# Side-chain swaps in an antibody Fv against a pneumococcal ABC transporter protein

The target was an ABC transporter ATP-binding protein from Streptococcus pneumoniae.

Target sequence: MATFIGRTNIIPANLEKRSDGAYIVFSDGYALRMPALDQVEEQAIHVSIRPEEFIKDESGDIEGTISDSVYLGLNTEYFIETGFASKIQVSEESTFEEELQKGNRIRLRINTQKLNIFSADGSQNLIKGVNHGM

Starting Fv, with VH and VL each numbered sequentially: VH: QVKLVESGGGVVQPGRSLRLSCEASGFNFPNFRMHWVRQAPGKGLEWVAVIRAGGNQKYYADSVKGRFTISRDNSKNTVFMQMDSLRAEDTAVYYCHRMTKISGNVYSYWGQGTLVTVSS VL: DIQMTQSPSTLSASVGDRVTITCRASQSVKKYLAWYQQKAGKAPKLLIYKASNLASGVPSRFSGSGSETDFTLTISSLQPDDVATYYCQQYLPESRTFGQGTKVEIK

A model of the two together, with the target as the first chain:
């Protein structure tokens, strides 16, 4: 279940260590390699992902379904159901012609360069949250 | 492969009407807003109209407001333009057009155009 | 309607010359400005989007700059293949107004 606080999606996940390093692992098993977390111990985490850091990409690993949209002029805000979270807010520039509708499928990738990762209790920022290299 | 095919152009006298069609394929047409752009012989490009994906919102250049009506039939992947009260200055090749972003790259798609000649 | 004014209308230059075309919007279009190249008898080809981003497959001698109301297309070293008419286009929703065009010729 995602929450939306301070214009960002907050998504529960786990930091896991695998043979090649640290991963962010979401509740449906979707996983992201995060070298910036290689020195951080396994724990429950919250991943902060701004709406514009979910990128529409036909080859993206995340599948979702549009549950609602709000046209704001220069941007359209989409609300998306995924395997790991409901009501994820995604922002896309409205300057291009595609206008996704409720019920449409979408594929996304996450801009891992722009994530903030917090301990589950919110007490620690586990990385700086800007350009963390993958 | 994205394909846009315009039709319905021809030679008409001033004051008459024409209806243009643009058939689309190779993309999910119902999810895309579509534009008409025209180019008079030897002249520059002029945007004419846009219709949003749902068909409920339409916008026109000042030069055609009140005379042209854009519409669409999403079940037939077709956008239309009804052109009434045609004038000599409406003589042009009419293109349907869209611009899209796919996986971080931006693409511009144009049909081959259909010629409208308004002449007495 | 947002009006787009290009300068110059016609430009003659030699192969290898640096060519600059300007575009002014009647009101701010932020960075939502594209440049197109159109050769005789062909559909327009996208060169630049969002003021400065090179479209896929476009030679690196093309570049764009500017924001708000004032924009520039630059060809760093003019080639014979660059003979064409160039258009700026604003794409701030909902309209897509074009400049009047700049015809580029080789001396």
């Amino acid at each position: 279940m995602a929450t939306f606080i301070g214009r960002t999606n907050i998504i529960p996940a786990n930091l896991e260590k695998r043979s090649d390093g640290a991963y962010i692992v979401f509740s449906d098993g979707y996983a992201l390699r995060m070298p910036a977390l290689d020195q951080v111990e396994e724990q429950a985490i919250h991943v902060s992902i701004r709406p514009e850091e979910f990128i529409k990409d036909e080859s993206g690993d995340i599948e979702g379904t549009i549950s609602d949209s709000v046209y704001l002029g220069l941007n359209t805000e989409y609300f998306i159901e995924t395997g790991f979270a409901s009501k994820i807010q995604v922002s896309e520039e409205s300057t291009f012609e595609e206008e996704l509708q409720k019920g449409n499928r979408i594929r996304l990738r996450i801009n891992t360069q722009k994530l903030n990762i917090f301990s589950a209790d919110g007490s620690q920022n586990l990385i700086k949250g800007v350009n963390h290299g993958m | 492969q994205v394909k846009l095919v315009e039709s319905g152009g021809g030679v008409v006298q001033p004051g008459r009407s024409l209806r243009l069609s643009c058939e689309a394929s190779g993309f999910n047409f119902p999810n895309f807003r579509m534009h008409w752009v025209r180019q008079a012989p030897g002249k520059g490009l002029e945007w004419v109209a846009v219709i949003r994906a749902g068909g409920n919102q339409k916008y026109y250049a000042d030069s055609v407001k009140g005379r042209f009506t854009i519409s669409r039939d999403n079940s037939k992947n077709t956008v239309f333009m009804q052109m009434d009260s045609l004038r000599a200055e409406d003589t042009a090749v009419y293109y349907c057009h869209r611009m899209t972003k796919i996986s971080g790259n931006v693409y511009s798609y144009w049909g081959q155009g259909t010629l409208v000649t308004v002449s007495s | 309607d947002i009006q787009m004014t290009q300068s110059p209308s016609t430009l003659s230059a030699s192969v290898g010359d640096r060519v600059t075309i300007t575009c002014r919007a009647s009101q701010s279009v932020k960075k939502y400005l594209a440049w197109y190249q159109q050769k005789a008898g062909k559909a327009p080809k996208l060169l630049i989007y969002k003021a400065s981003n090179l479209a896929s497959g476009v030679p690196s001698r093309f570049s764009g700059s500017g924001s708000e109301t004032d924009f520039t297309l630059t060809i760093s070293s003019l080639q014979p293949d660059d003979v064409a008419t160039y258009y700026c286009q604003q794409y701030l929703p909902e309209s897509r107004t074009f400049g009047q065009g700049t015809k580029v010729e080789i001396k």

All structures and outcomes here were computed, and none was measured by experiment.

## Trial 1: VL Tyr91

The mutant with arginine in place of VL Tyr91 was classed as affinity-enhancing in the prediction and became the incumbent, the best design so far. In CDR-L3, the tyrosine had rested against target Thr95 and Phe96. Arginine traded that packing for hydrogen bonds with Thr95 and a salt bridge to target Glu97, suggesting that this acidic loop preferred a positive partner.

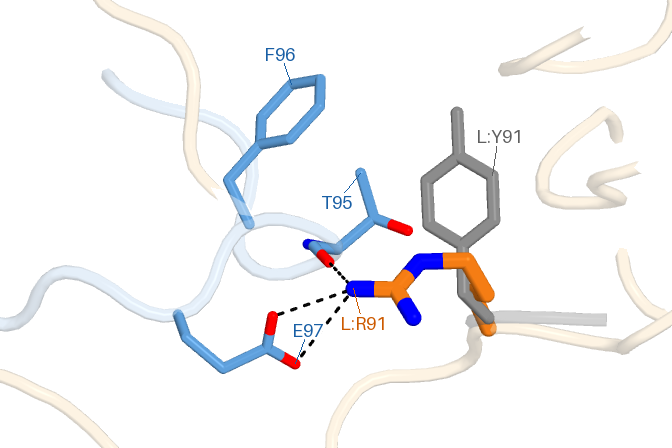
Arginine (orange) in place of VL Tyr91 (gray), with target Thr95, Phe96 and Glu97 (blue). In every panel, a dashed line is a polar contact in that particular model; the text counts only contacts that most of the models share.

## Trial 2: VL Lys30

In silico, leucine in place of VL Lys30 left affinity on par with the incumbent, and the swap was not kept. Both side chains lay against target Leu74 from CDR-L1. Lysine's hydrocarbon stem probably already supplied what that contact needed.

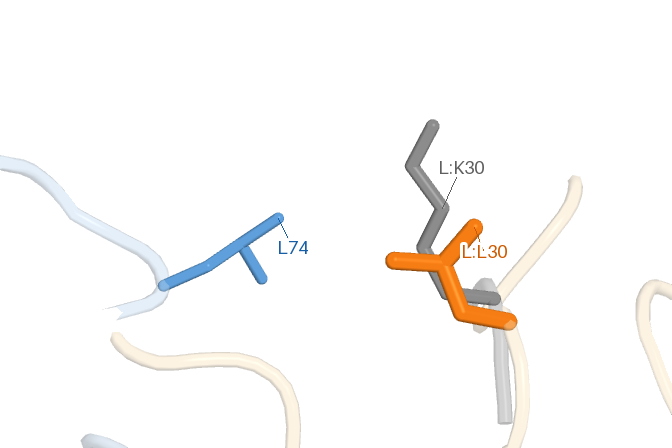
Leucine in place of VL Lys30, with target Leu74.

## Trial 3: VH Arg52, VL Tyr32 and VL Arg91

With methionine in place of VH Arg52, histidine in place of VL Tyr32 and aspartate in place of VL Arg91, binding was expected to weaken sharply. Methionine kept the packing against target Tyr71 and Glu99 but lost the Glu99 salt bridge. Histidine still met target Thr95, without tyrosine's contact with Leu74 or hydrogen bond to Glu93. Aspartate only grazed Thr95 and put an acid where arginine had paired with target Glu97. Lost charge pairing was a plausible cause, though no one swap could be blamed.

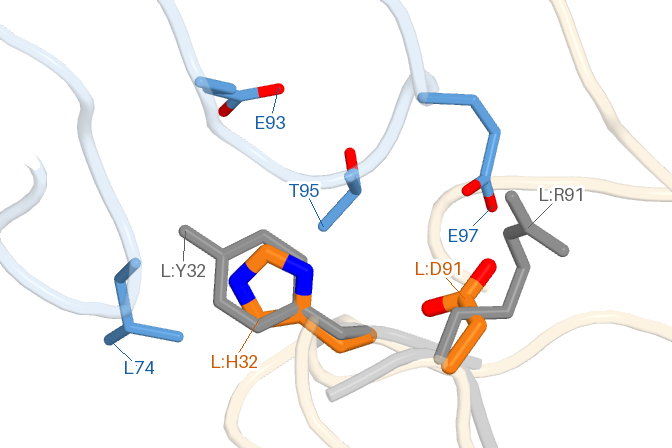
Histidine in place of VL Tyr32 and aspartate in place of VL Arg91, with target Leu74, Glu93, Thr95 and Glu97.

## Trial 4: VH Asn31, Arg52 and Ser103

In the model, tyrosine in place of VH Asn31, tyrosine in place of VH Arg52 and leucine in place of VH Ser103 made the binder far less sticky toward the target. The asparagine had hydrogen-bonded to target Glu99 and Asn104, the arginine had formed a salt bridge with Glu99, and the serine had bonded to Lys56 and Asp57. The variant could not be placed reliably on the target, so what became of those contacts was unknown.

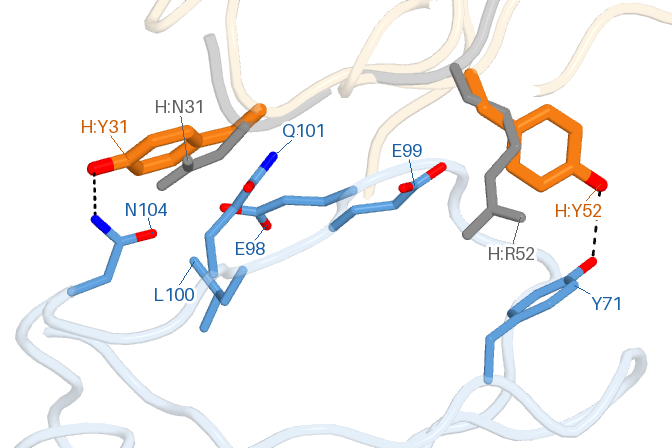
Tyrosines in place of VH Asn31 and VH Arg52, with target Tyr71, Glu99 and Asn104.

## Trial 5: VH Phe32

Arginine in place of VH Phe32 was predicted to be affinity-reducing. The CDR-H1 ring had covered target Glu97 and Glu98. Arginine gained a salt bridge to Glu98, but left Glu97 and came close to the like charge of target Lys56, while neighboring VH Arg33 lost hydrogen bonds to the target backbone. Those costs apparently outweighed the added charge pairing.

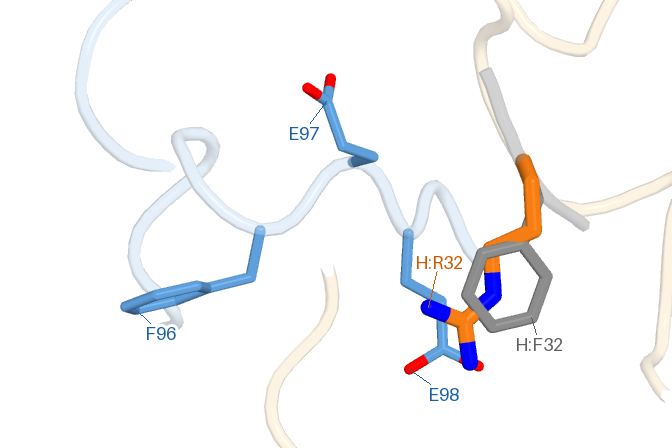
Arginine in place of VH Phe32, with target Phe96, Glu97 and Glu98.

## Trial 6: VH Met99

With threonine in place of VH Met99, computed affinity was about level with the incumbent, which stayed. This CDR-H3 position lost its packing against target Phe96 but kept the hydrogen bonds from its backbone to target Glu97. The main chain seemed to matter more than the side chain here.

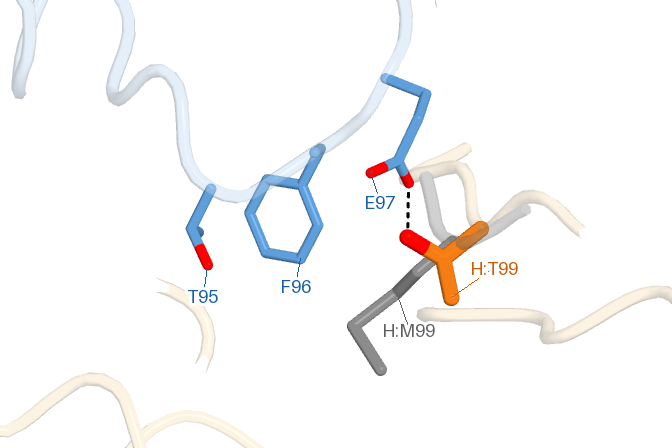
Threonine in place of VH Met99, with target Thr95, Phe96 and Glu97.

## Trial 7: VL Leu92

When valine was put in place of VL Leu92, binding was predicted to strengthen, and the variant became the incumbent. Leucine had only brushed target Leu74, whereas the shorter, beta-branched valine settled against it. Nearby in CDR-L3, VL Glu94 regained a hydrogen bond to target Tyr71, although VL Arg96 lost one to target Thr95. A snugger hydrophobic fit may explain the gain.

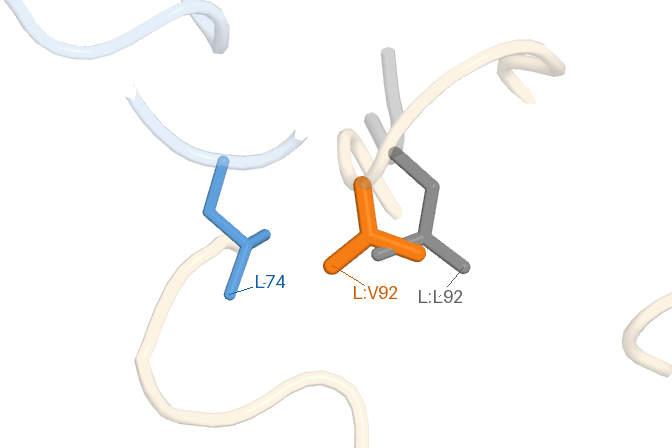
Valine in place of VL Leu92, with target Leu74.

## Trial 8: VH Met34

Isoleucine in place of VH Met34 left the modelled binder about as sticky as before, so the incumbent stood. Neither residue made a lasting contact with the target from this CDR-H1 position. Contacts around target Glu97 shuffled without evident net effect.

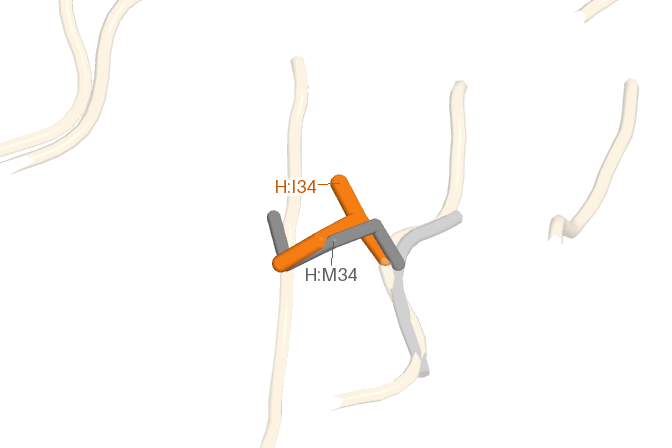
Isoleucine in place of VH Met34, with no target residue near enough to draw.

## Trial 9: VL Lys30

Leucine in place of VL Lys30, now alongside VL Val92, was classed as affinity-neutral in the prediction and was not kept. As before, either residue packed against target Leu74. Adjacent VL Lys31 lost its salt bridge to target Glu93 at no apparent overall cost.

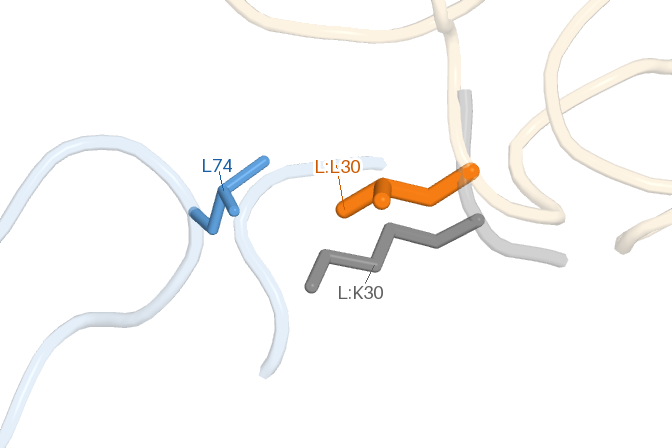
Leucine in place of VL Lys30, with target Leu74.

## Trial 10: VH Lys101

In silico, phenylalanine in place of VH Lys101 brought a large decline in affinity relative to the incumbent. The CDR-H3 lysine had lain against target Phe96, but the new ring met Thr95 instead. Meanwhile VH Phe32 lost its packing with target Glu97, VH Arg33 its salt bridge to that residue, and VH Ala53 its hydrogen bond to target Glu99. The rigid ring may have shifted how the target loop sat against VH.

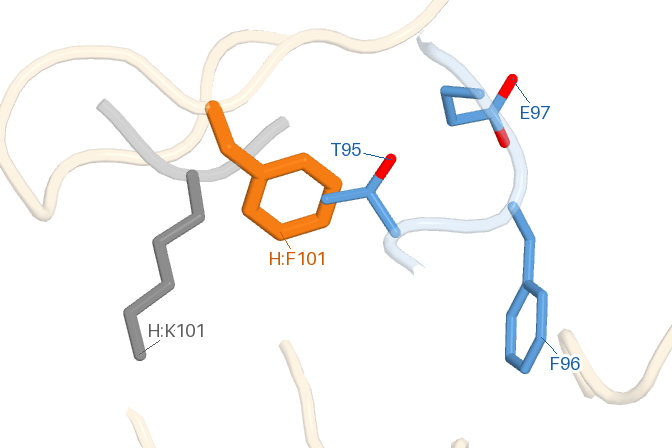
Phenylalanine in place of VH Lys101, with target Thr95, Phe96 and Glu97.

## Trial 11: VH Met34, VH Ala53 and VL Lys30

With isoleucine in place of VH Met34, isoleucine in place of VH Ala53 and leucine in place of VL Lys30, binding was expected to strengthen, and all three passed into the incumbent. In CDR-H2, VH Ile53 gave up alanine's backbone hydrogen bond to target Glu99 but extended its packing to Gln101. VH Ile34 still made no steady contact, VL Leu30 stayed on target Leu74, and VH Asn31 gained contacts with target Glu99 and Leu100. The swaps at VH 34 and VL 30 had each been neutral alone, but Ile53 was never tried alone, so its effect could not be separated from that of the combination.

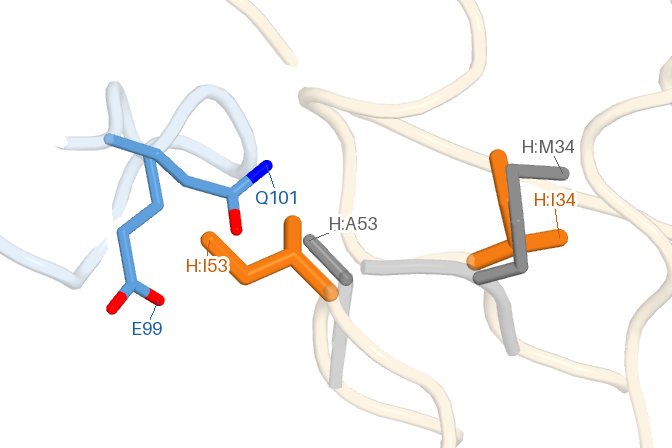
Isoleucines in place of VH Ala53 and VH Met34, with target Glu99 and Gln101.

## Trial 12: VH Ile53, VH Gly104 and VL Pro93

In the model, glutamate in place of VH Ile53, proline in place of VH Gly104 and arginine in place of VL Pro93 made the binder much less sticky. The isoleucine had packed against target Glu99 and Gln101 and the VL proline against Gly73 and Leu74, while the glycine had no stable contact. No dependable binding geometry emerged. An acid might be repelled by target Glu99, and proline might strain CDR-H3, but both ideas remained conjecture.

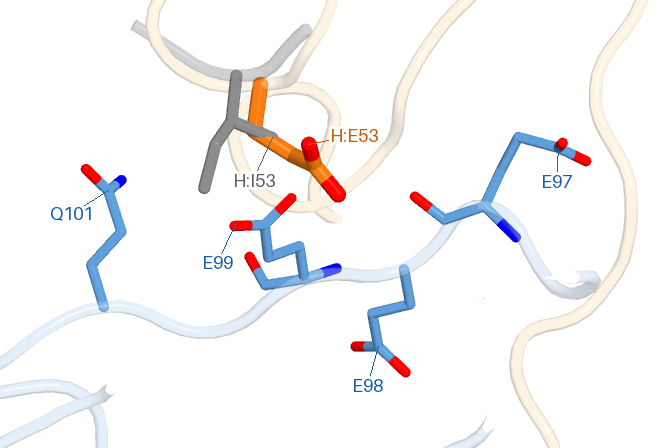
Glutamate in place of VH Ile53, laid onto the earlier design's pose, with target Glu97, Glu98, Glu99 and Gln101.

## Trial 13: VL Arg91

Asparagine in place of VL Arg91 was predicted to be affinity-reducing. The hydrogen bond from its own backbone to target Thr95 survived, but the bond to Thr95's backbone and the salt bridge to target Glu97 did not. Polarity alone seemed a poor substitute for arginine's reach and charge.

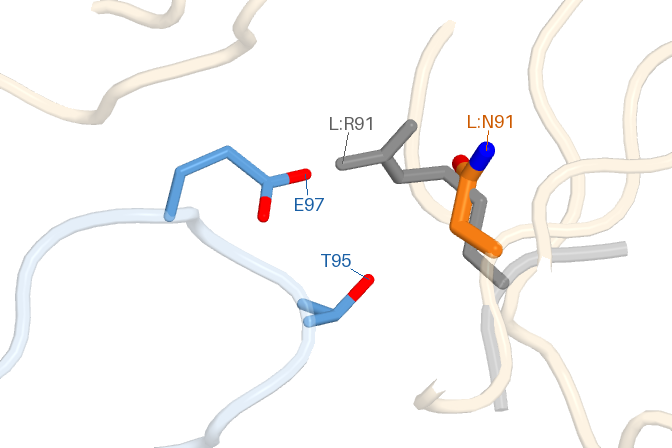
Asparagine in place of VL Arg91, with target Thr95 and Glu97.

## Trial 14: VH Ser103

With threonine in place of VH Ser103, computed affinity was on par with the incumbent, which was retained. The CDR-H3 serine had hydrogen-bonded to target Asp57 and the backbone of Glu58, whereas threonine merely skimmed those residues and Ser59. The bonds probably contributed little, as often happens when water can replace them.

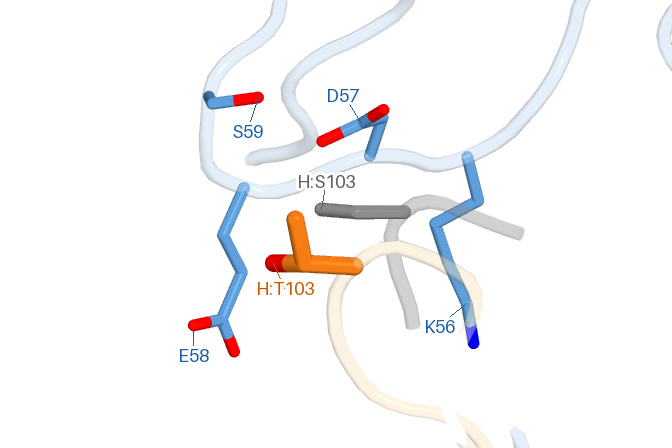
Threonine in place of VH Ser103, with target Lys56, Asp57, Glu58 and Ser59.

## Trial 15: VH Asn31

When tyrosine was put in place of VH Asn31, binding was predicted to weaken. It kept the main-chain pairing with target Glu99 and a hydrogen bond to Asn104, but lost asparagine's side-chain bond to the Glu99 backbone, and its packing moved from target Leu100 to Gln101 and Asn104. The small amide apparently suited this stretch of backbone better than a bulky ring.

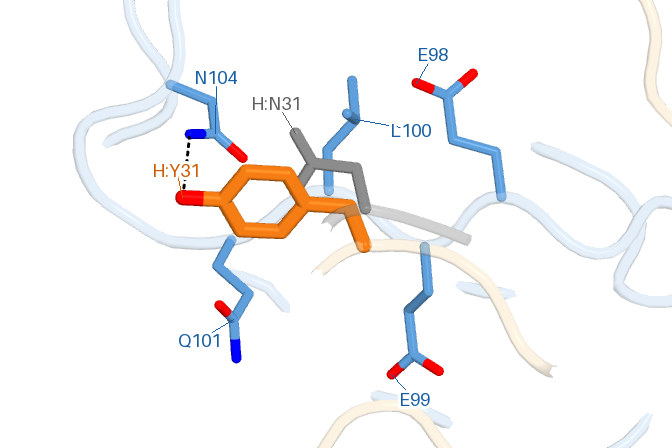
Tyrosine in place of VH Asn31, with target Glu99, Leu100, Gln101 and Asn104.

## Trial 16: VH Arg52, VH Met99 and VL Arg96

Serine in place of VH Arg52, isoleucine in place of VH Met99 and phenylalanine in place of VL Arg96 rendered the modelled binder far less sticky. Isoleucine preserved methionine's contacts with target Phe96 and Glu97. Neither serine nor phenylalanine engaged the target steadily, so the salt bridges to Glu99 and Glu97 went, along with packing against Tyr71 and bonds to the backbone of Ser94 and Thr95. Losing the arginines was a plausible explanation, but neither swap was tested alone.

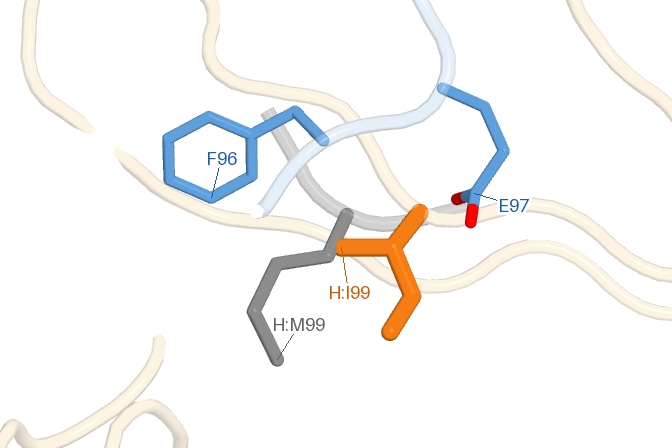
Isoleucine in place of VH Met99, with target Phe96 and Glu97.

## Trial 17: VL Arg91

Leucine in place of VL Arg91 was classed as strongly affinity-reducing in the prediction. It leaned on target Thr95 but made neither arginine's hydrogen bonds there nor its salt bridge to target Glu97. Asparagine had kept some hydrogen bonding and fallen less, which suggested that both charge and hydrogen bonds counted here.

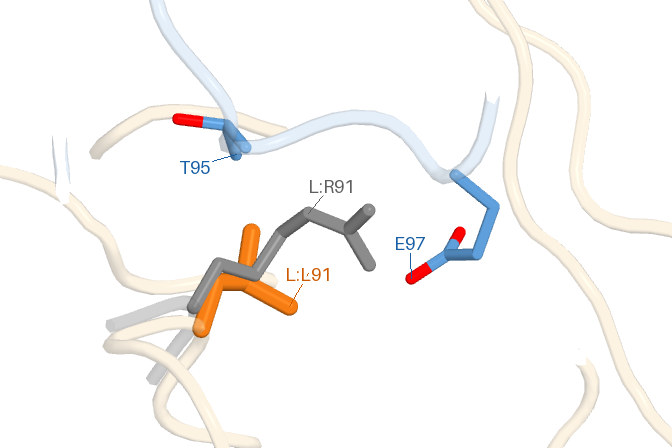
Leucine in place of VL Arg91, with target Thr95 and Glu97.

## The final design and what the predictions favored

The best design came from trial 11 and was predicted to bind far better than the starting Fv. It carried isoleucines in place of VH Met34 and VH Ala53, leucine in place of VL Lys30, arginine in place of VL Tyr91 and valine in place of VL Leu92.

Final sequence: VH: QVKLVESGGGVVQPGRSLRLSCEASGFNFPNFRIHWVRQAPGKGLEWVAVIRIGGNQKYYADSVKGRFTISRDNSKNTVFMQMDSLRAEDTAVYYCHRMTKISGNVYSYWGQGTLVTVSS VL: DIQMTQSPSTLSASVGDRVTITCRASQSVLKYLAWYQQKAGKAPKLLIYKASNLASGVPSRFSGSGSETDFTLTISSLQPDDVATYYCQQRVPESRTFGQGTKVEIK

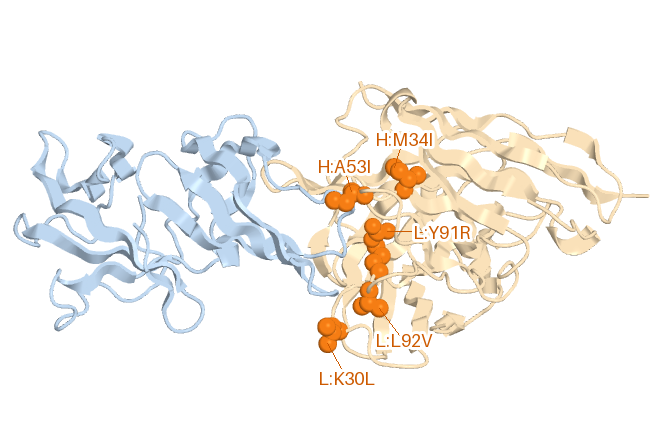
The final complex, with the target pale blue, the binder pale orange and the side chains changed from the start as orange spheres.

The predictions favored well-placed positive charges around the target's acidic stretch from Glu93 to Glu99. VL Arg91 and Arg96 paired with Glu97, VH Arg33 and Arg52 with Glu99, and VL Lys31 and Lys50 with Glu93. The evidence was firmest at VL 91, where arginine outperformed tyrosine, asparagine and leucine.

Around those charges, they favored a small amide at VH 31 to bond with the target backbone, an aromatic ring at VH 32 over target Glu97 and Glu98, a flexible lysine at VH 101 along target Phe96, and a compact valine at VL 92 against target Leu74. Isoleucine at VH 53 was supported only in combination. VL 30 and VH 34, 99 and 103 tolerated the single swaps tried.

They disfavored designs that removed interface arginines, a positive charge at VH 32 near target Lys56, and aromatic rings at VH 31 or VH 101.